# A minibinder for the helix-turn-helix domain of Pedobacter DnaA

The surface that this binder covers on the DnaA helix-turn-helix domain from Pedobacter is mostly helical, with a short loop at one edge. It carries many acidic side chains, interspersed with nonpolar residues and a tyrosine. The binder is a helical protein of 93 residues.

Target sequence: MKGTDVIAIVEKQTGFTVAQMKATRKDEVIKPRYLLTLLLHEEGWSAGRIAELFTRNRTGTGQALKNADRLLGNDKSFKENYLACVAKITEIEDAI

Starting binder sequence: MDEKKKKKKRIRRRLKRILKLLIKMLKSYGVKVDEESLEKELDKSDDEAAFKIVFDLLVIAFEVVKDEEDRKFLNILYKRLKSLKNKLKKIKQ

Computed backbone of the complex, before any changes:
């Protein structure tokens, strides 16, 4: 699946655009950014490529992946959003 | 050939995510699971064995998980596991 399709799925699910995730330091966009980082990595994007998307360094992307992994176990809404995105990705990929 | 290897790597990355989610859910139901050991075993296994590890764990999860919301999550993971297996079959064609 194209990275732009994954981005669109996350933006629709979370209500925040990549531009918003880049521009604000508010807590409300931190989890959407972690979710998109996780899903792009699962699509095969490198940490460096994901870092470029968000205009961040590669080390910060590695930390985001660790934080996303932790949230999948500890945060109900994050897990629900992840699974909703995965269900949509699976549906689209199976239709092709 | 490199394209097939890239596709398999993506499948393995997604499979490992399903394993981690299943382990976390089983632990929340009081099932003792050695996450590090299972992840190492998954990484060492060929593709068919890796799918069997995750599938067997999913079966165990369906047996112990009672909460309807959690069972809905297991169904999503099951559909994803089937989708990944089908993609693996297409790679071998």
């Amino acid at each position: 699946m194209k990275g732009t399709d994954v981005i669109a799925i996350v933006e629709k699910q979370t209500g925040f655009t990549v531009a918003q995730m880049k521009a604000t330091r508010k807590d409300e966009v931190i989890k959407p950014r972690y979710l998109l980082t996780l899903l792009l990595h699962e699509e095969g994007w490198s940490a460096g490529r994901i870092a470029e998307l968000f205009t961040r360094n590669r080390t910060g992307t590695g930390q985001a992946l660790k934080n996303a992994d932790r949230l999948l176990g500890n945060d109900k809404s994050f897990k629900e959003n992840y699974l909703a995105c995965v269900a949509k990705i699976t549906e689209i990929e199976d239709a092709i | 050939m490199d394209e097939k290897k890239k596709k398999k790597k993506r499948i393995r990355r997604r499979l490992k995510r399903i394993l981690k989610l299943l382990i976390k859910m089983l632990k929340s139901y009081g099932v003792k699971v050695d996450e590090e050991s299972l992840e190492k075993e998954l990484d060492k296994s060929d593709d068919e064995a890796a799918f069997k590890i995750v599938f067997d764990l999913l079966v165990i999860a369906f047996e112990v998980v009672k909460d309807e919301e959690d069972r809905k999550f297991l169904n999503i993971l099951y559909k994803r596991l089937k989708s990944l297996k089908n993609k693996l079959k297409k790679i071998k064609q």

In the starting design, binder helix 1 lies against target H41 to G44 and reaches target D69, L72 and Y82, while binder helix 4 follows the target helix from K79 to D94. All complexes described here are computed models, and the outcomes are predictions drawn from them rather than measurements. Each mutant is made from, and compared with, the current lead, meaning the best design so far.

1. L21R makes predicted binding much weaker. In binder helix 1, L21 rests against target L72 and Y82. Arginine keeps the L72 contact and forms a salt bridge with target D69, but leaves Y82. Binder R17 also loses its packing against both L72 and Y82, and binder K24 parts from target G73. The new charge pair appears to be poor compensation for a disrupted nonpolar cluster. The starting design remains the current lead.

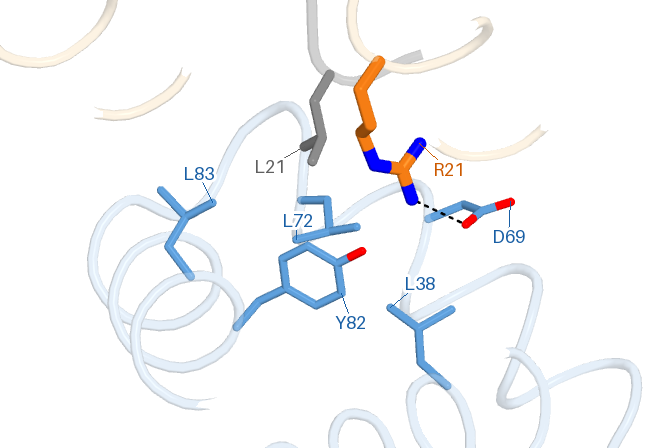
L21R is shown with the old side chain in gray, the new one in orange, and target L38, D69, L72, Y82 and L83 in blue. These views use one predicted model apiece and draw its polar contacts as dashes; some don't hold up in repeat predictions, and the text doesn't count them.

2. With I76L, predicted affinity falls. Isoleucine on binder helix 4 spans target L83 and A87, whereas leucine reaches only L83. Three other contacts disappear: binder R10 with target G44, binder F73 with target E80, and binder L77 with target L83. Since the two side chains are isomers, the position of the branch probably matters to the fit. Isoleucine stays.

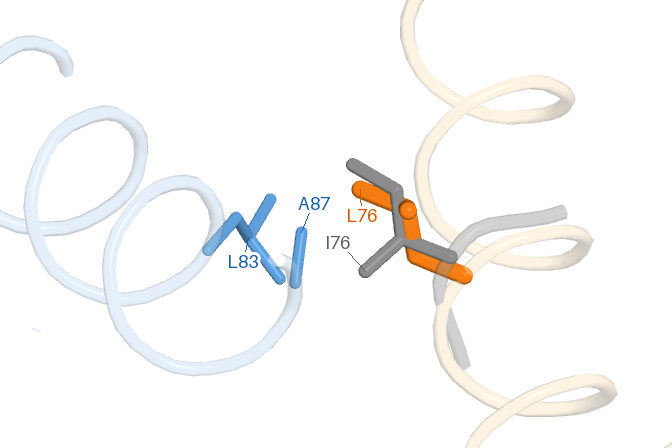
I76L is shown beside target L83 and A87.

3. K24G strengthens the modelled interaction. The lysine in binder helix 1 lies against target G73, while glycine makes no lasting contact with the target. The contacts do not explain the gain, although removing a long side chain may let the helix settle more comfortably. This mutant becomes the current lead.

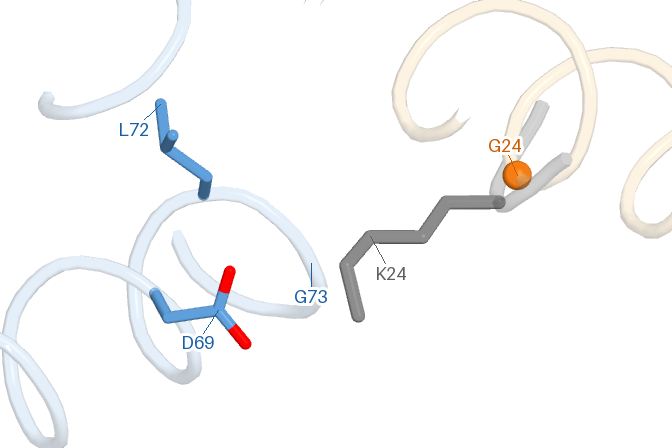
K24G is shown near target D69, L72 and G73.

4. L77I leaves predicted affinity about the same. Leucine on binder helix 4 sits against target L83, which isoleucine only grazes. Elsewhere, binder K20 gains a salt bridge with target D69. The two changes may offset each other, or close packing here may matter little. The mutation is not carried forward.

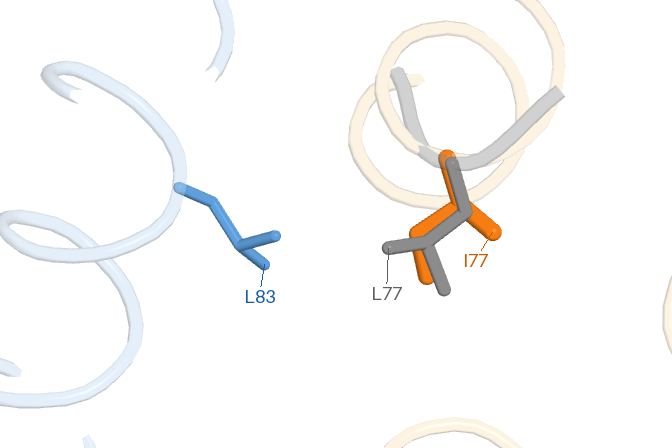
L77I is shown next to target L83.

5. Predicted binding is weaker with K79D. This position on binder helix 4 only brushes target T90 with either side chain, so direct contacts offer no explanation. Reversing the charge may be unfavorable near such an acidic surface, and aspartate also supports a helix less well than lysine. The current lead keeps its lysine.

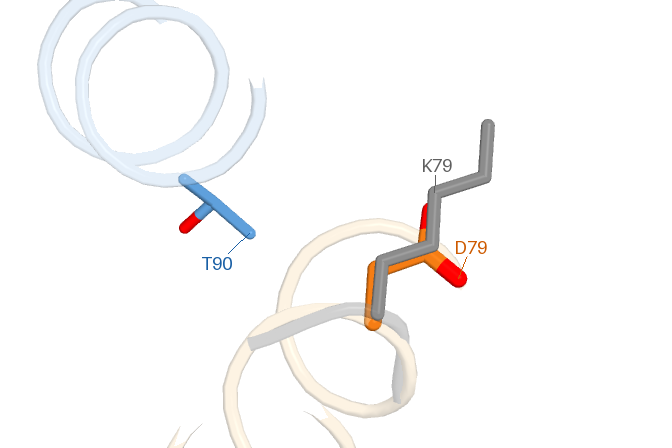
The binder mutation K79D is shown with target T90.

6. L77G weakens the modelled interaction. Glycine gives up the leucine's packing against target L83 and makes no other persistent contact. Because isoleucine is tolerated while hardly reaching L83, that loss is probably only part of the cause. Glycine may also loosen binder helix 4 or leave a gap that either larger residue fills. Leucine is retained.

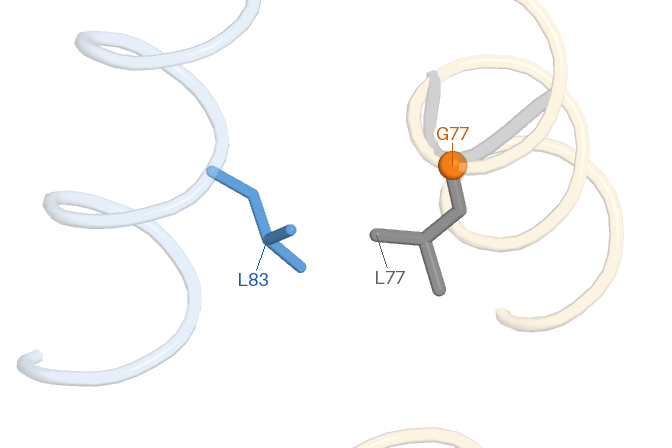
L77G is shown alongside target L83.

7. Predicted affinity rises with R14N. In the current lead, this arginine on binder helix 1 forms a hydrogen bond to the backbone of target E42 and a salt bridge with target E43. Asparagine keeps only the hydrogen bond, but binder R80 now pairs with E43, and binder K20 with target D69. The shorter, neutral residue plausibly frees an acidic partner for the arginine on helix 4. R14N joins K24G in the current lead.

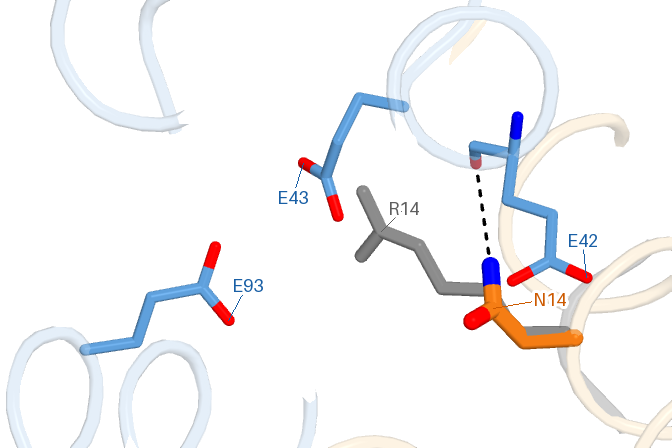
R14N is shown among target E42, E43 and E93.

8. The R13Q mutant is more likely to bind, by the model. Arginine on binder helix 1 lies against target H41 and E42 and hydrogen bonds to the H41 backbone, whereas glutamine scarcely meets H41. Binder R10 takes over, packing against H41 and bonding to the backbones of target H41 and W45. That rearrangement seems to outweigh the loss of packing between R10 and target E43, and of two contacts with target E42: a backbone hydrogen bond from binder N14 and packing by binder R17. R13Q is carried forward.

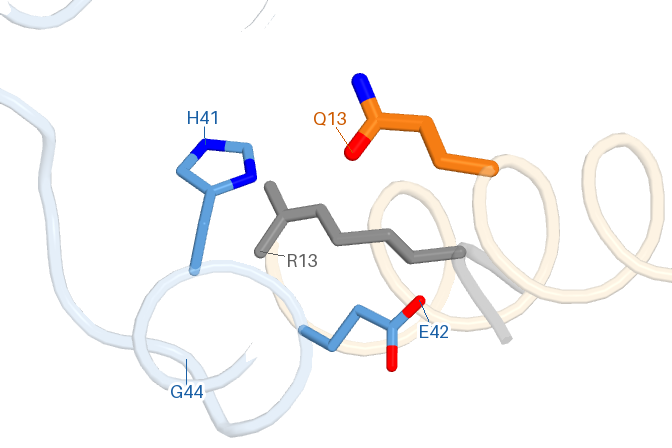
R13Q is shown with target H41, E42 and G44.

9. R10K lowers predicted affinity. The arginine on binder helix 1 rests on target H41 and hydrogen bonds to its side chain, as well as to the backbones of H41 and target W45. Lysine still touches H41 and bonds to the backbones of target G44 and W45, but loses the hydrogen bonds to H41. With the charge unchanged, the likely difference is arginine's broad guanidinium group, whose donors can span more widely spaced acceptors. Arginine stays.

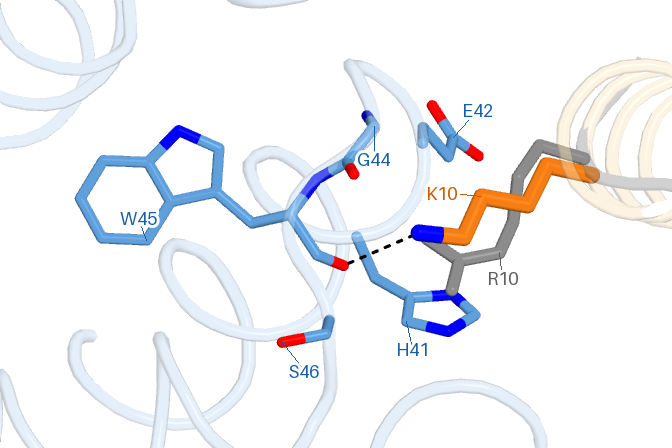
R10K is shown beside target H41, E42, G44, W45 and S46.

10. With R10H, the modelled interaction gets far weaker. Histidine merely lies against target G44, making none of the arginine's hydrogen bonds to target H41 and W45. Shorter and mostly uncharged, it seems unable to supply even the partial network that lysine offers. The current lead is unchanged.

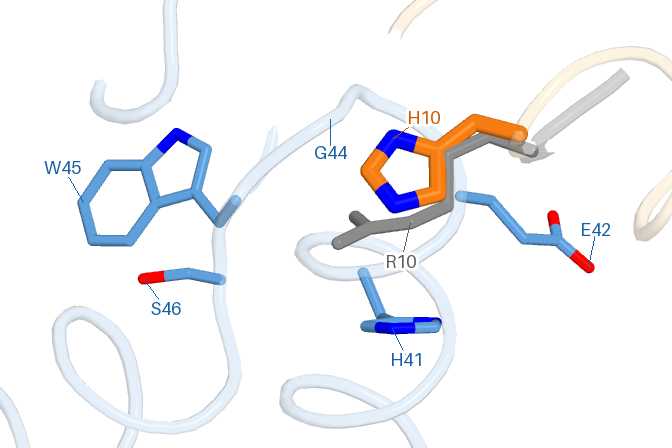
R10H is shown beside target H41, E42, G44, W45 and S46.

11. R80V makes the design much less likely to bind, by the model. From binder helix 4, arginine forms salt bridges with target E43 and E93 and leans on target V86, tying together two target helices. Valine has neither the charge nor the reach for this. The mutant cannot be placed reliably on the target, so its contacts are unknown, and it is set aside.

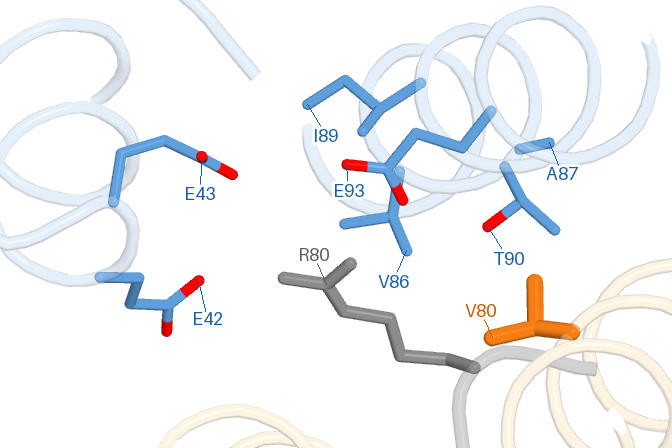
R80V is shown with target residues including E43, V86 and E93.

12. Predicted affinity falls sharply with R80Y. Tyrosine packs against target L83 and V86 and hydrogen bonds to target T90, but the salt bridges with target E43 and E93 are gone. The binder shifts, and packing is lost between binder R10 and target H41 and between binder I76 and target L83. Taken with valine, this suggests that packing cannot replace a long, positive side chain here. Arginine is kept.

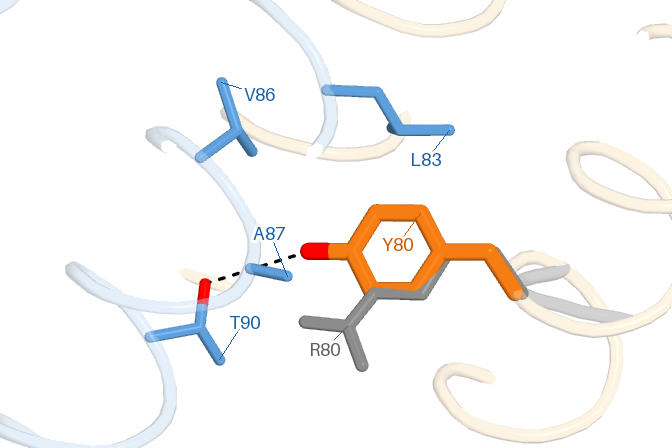
R80Y is shown near target L83, V86, A87 and T90, with the old binder superimposed on the new pose.

13. K90R has no appreciable effect on predicted binding. Neither side chain makes a lasting target contact from this position near the end of binder helix 4, and the charge is conserved, which is consistent with a neutral result. The current lead keeps lysine.

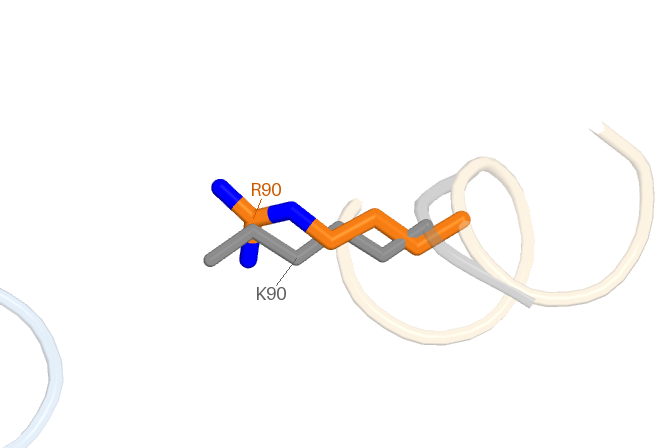
K90R is shown with no target residue close enough to draw.

14. L58Y greatly weakens the modelled interaction. The position lies in binder helix 3, and neither residue engages the target. Nevertheless, binder R10 loses its packing on target H41 and its hydrogen bonds to the backbones of target H41 and W45, gaining only a contact with target G44. The larger ring may disturb the binder's internal packing and so alter how helix 1 meets the target. Leucine stays.

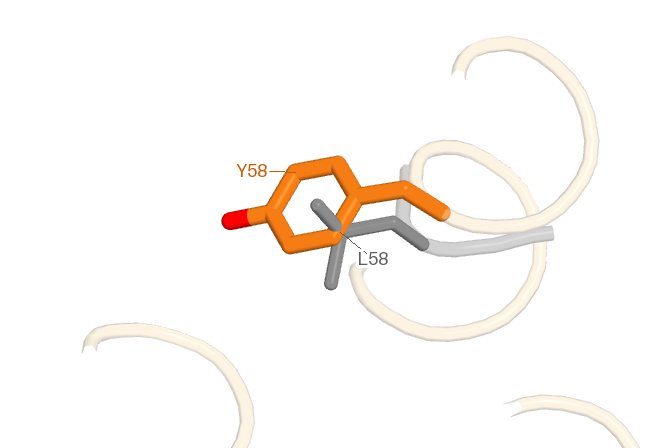
L58Y is shown with no target residue in drawing range.

15. S83L gives weaker predicted binding. Serine on binder helix 4 only skims target T90, E93 and D94, while leucine packs against T90 and E93. Binder N14 gains a hydrogen bond to target Y82 and binder R80 a salt bridge with target E42, yet binder I76 loses its packing on target L83. Nonpolar bulk may suit this polar patch poorly, or may ease the helix away from a more valuable contact. Serine is retained.

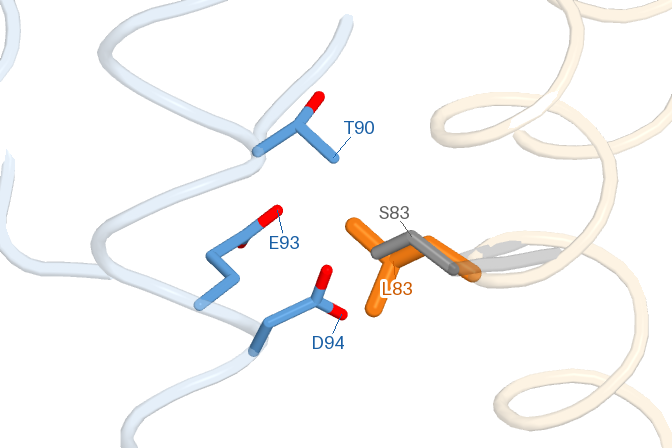
S83L is shown facing target T90, E93 and D94.

16. With I76E, predicted affinity falls steeply. Isoleucine covers target L83 and A87, whereas glutamate hardly reaches L83, and the binder adopts a different pose. Placing a carboxylate against nonpolar side chains carries a desolvation cost, which may explain why this mutation does more harm than leucine at the same position. It is not kept.

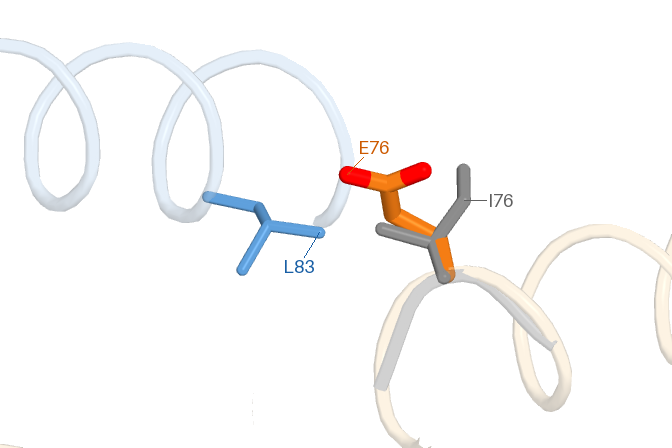
I76E is shown near target L83, with the old binder superimposed on the new pose.

17. E69K leaves the modelled interaction essentially unchanged. In the current lead, this glutamate on binder helix 4 has no persistent target partner. Lysine forms a salt bridge with target E80 but also approaches the like charge of target K76, while binder R80 gains a salt bridge with target E42. Attraction and repulsion may roughly cancel. The mutation is not adopted.

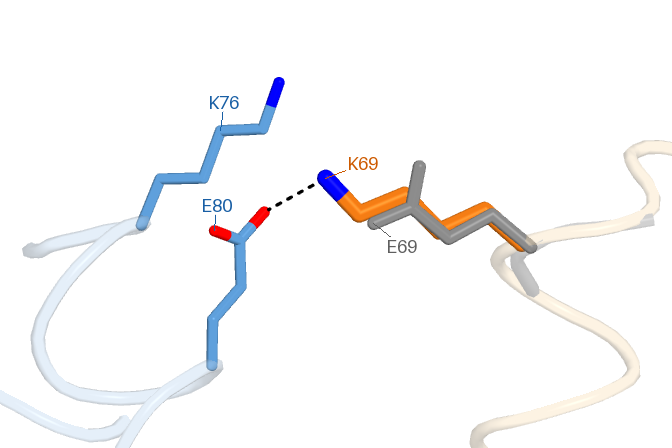
E69K is shown with target K76 and E80.

The best design overall is R13Q/R14N/K24G. Its predicted binding is much stronger than that of the starting design, and its interface is modelled with confidence.

Final binder sequence: MDEKKKKKKRIRQNLKRILKLLIGMLKSYGVKVDEESLEKELDKSDDEAAFKIVFDLLVIAFEVVKDEEDRKFLNILYKRLKSLKNKLKKIKQ

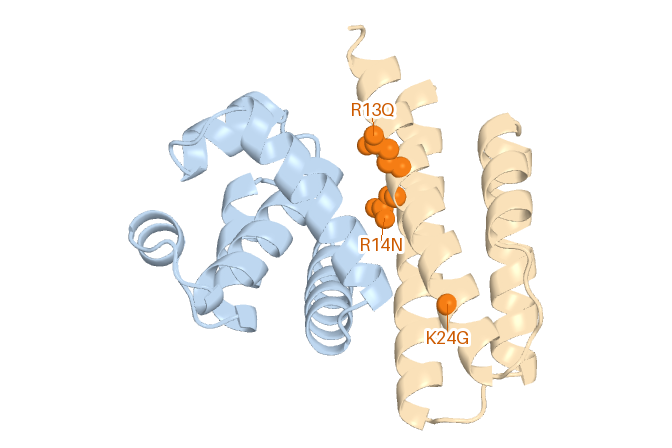
The final complex is shown with the target in pale blue, the binder in pale orange, and the R13Q/R14N/K24G positions as orange spheres.

Against this target, the predictions favor arginines placed where they can reach several partners. Binder R10 hydrogen bonds to target H41 and W45, and binder R80 bridges target E43 and E93; every replacement tried at either position lowers predicted affinity. Binder R17 pairs with target E42 and D69, and binder K87 with target E43 and E93, although neither is tested by mutation.

The models also favor well-fitted nonpolar side chains: binder L21 against target Y82, and binder I76 across target L83 and A87. Beside I76 sit binder F73, which is untested, and position 77, which accepts leucine or isoleucine. Shorter, neutral polar residues are preferred at binder positions 13 and 14, apparently leaving room for R10 and R80, and glycine is preferred to lysine at position 24.

The predictions argue against charge at binder positions 21 and 76, glycine at 77, aspartate at 79, leucine at 83 and tyrosine at 58. An added salt bridge or packing contact does not by itself raise predicted affinity, particularly when established contacts are lost in exchange.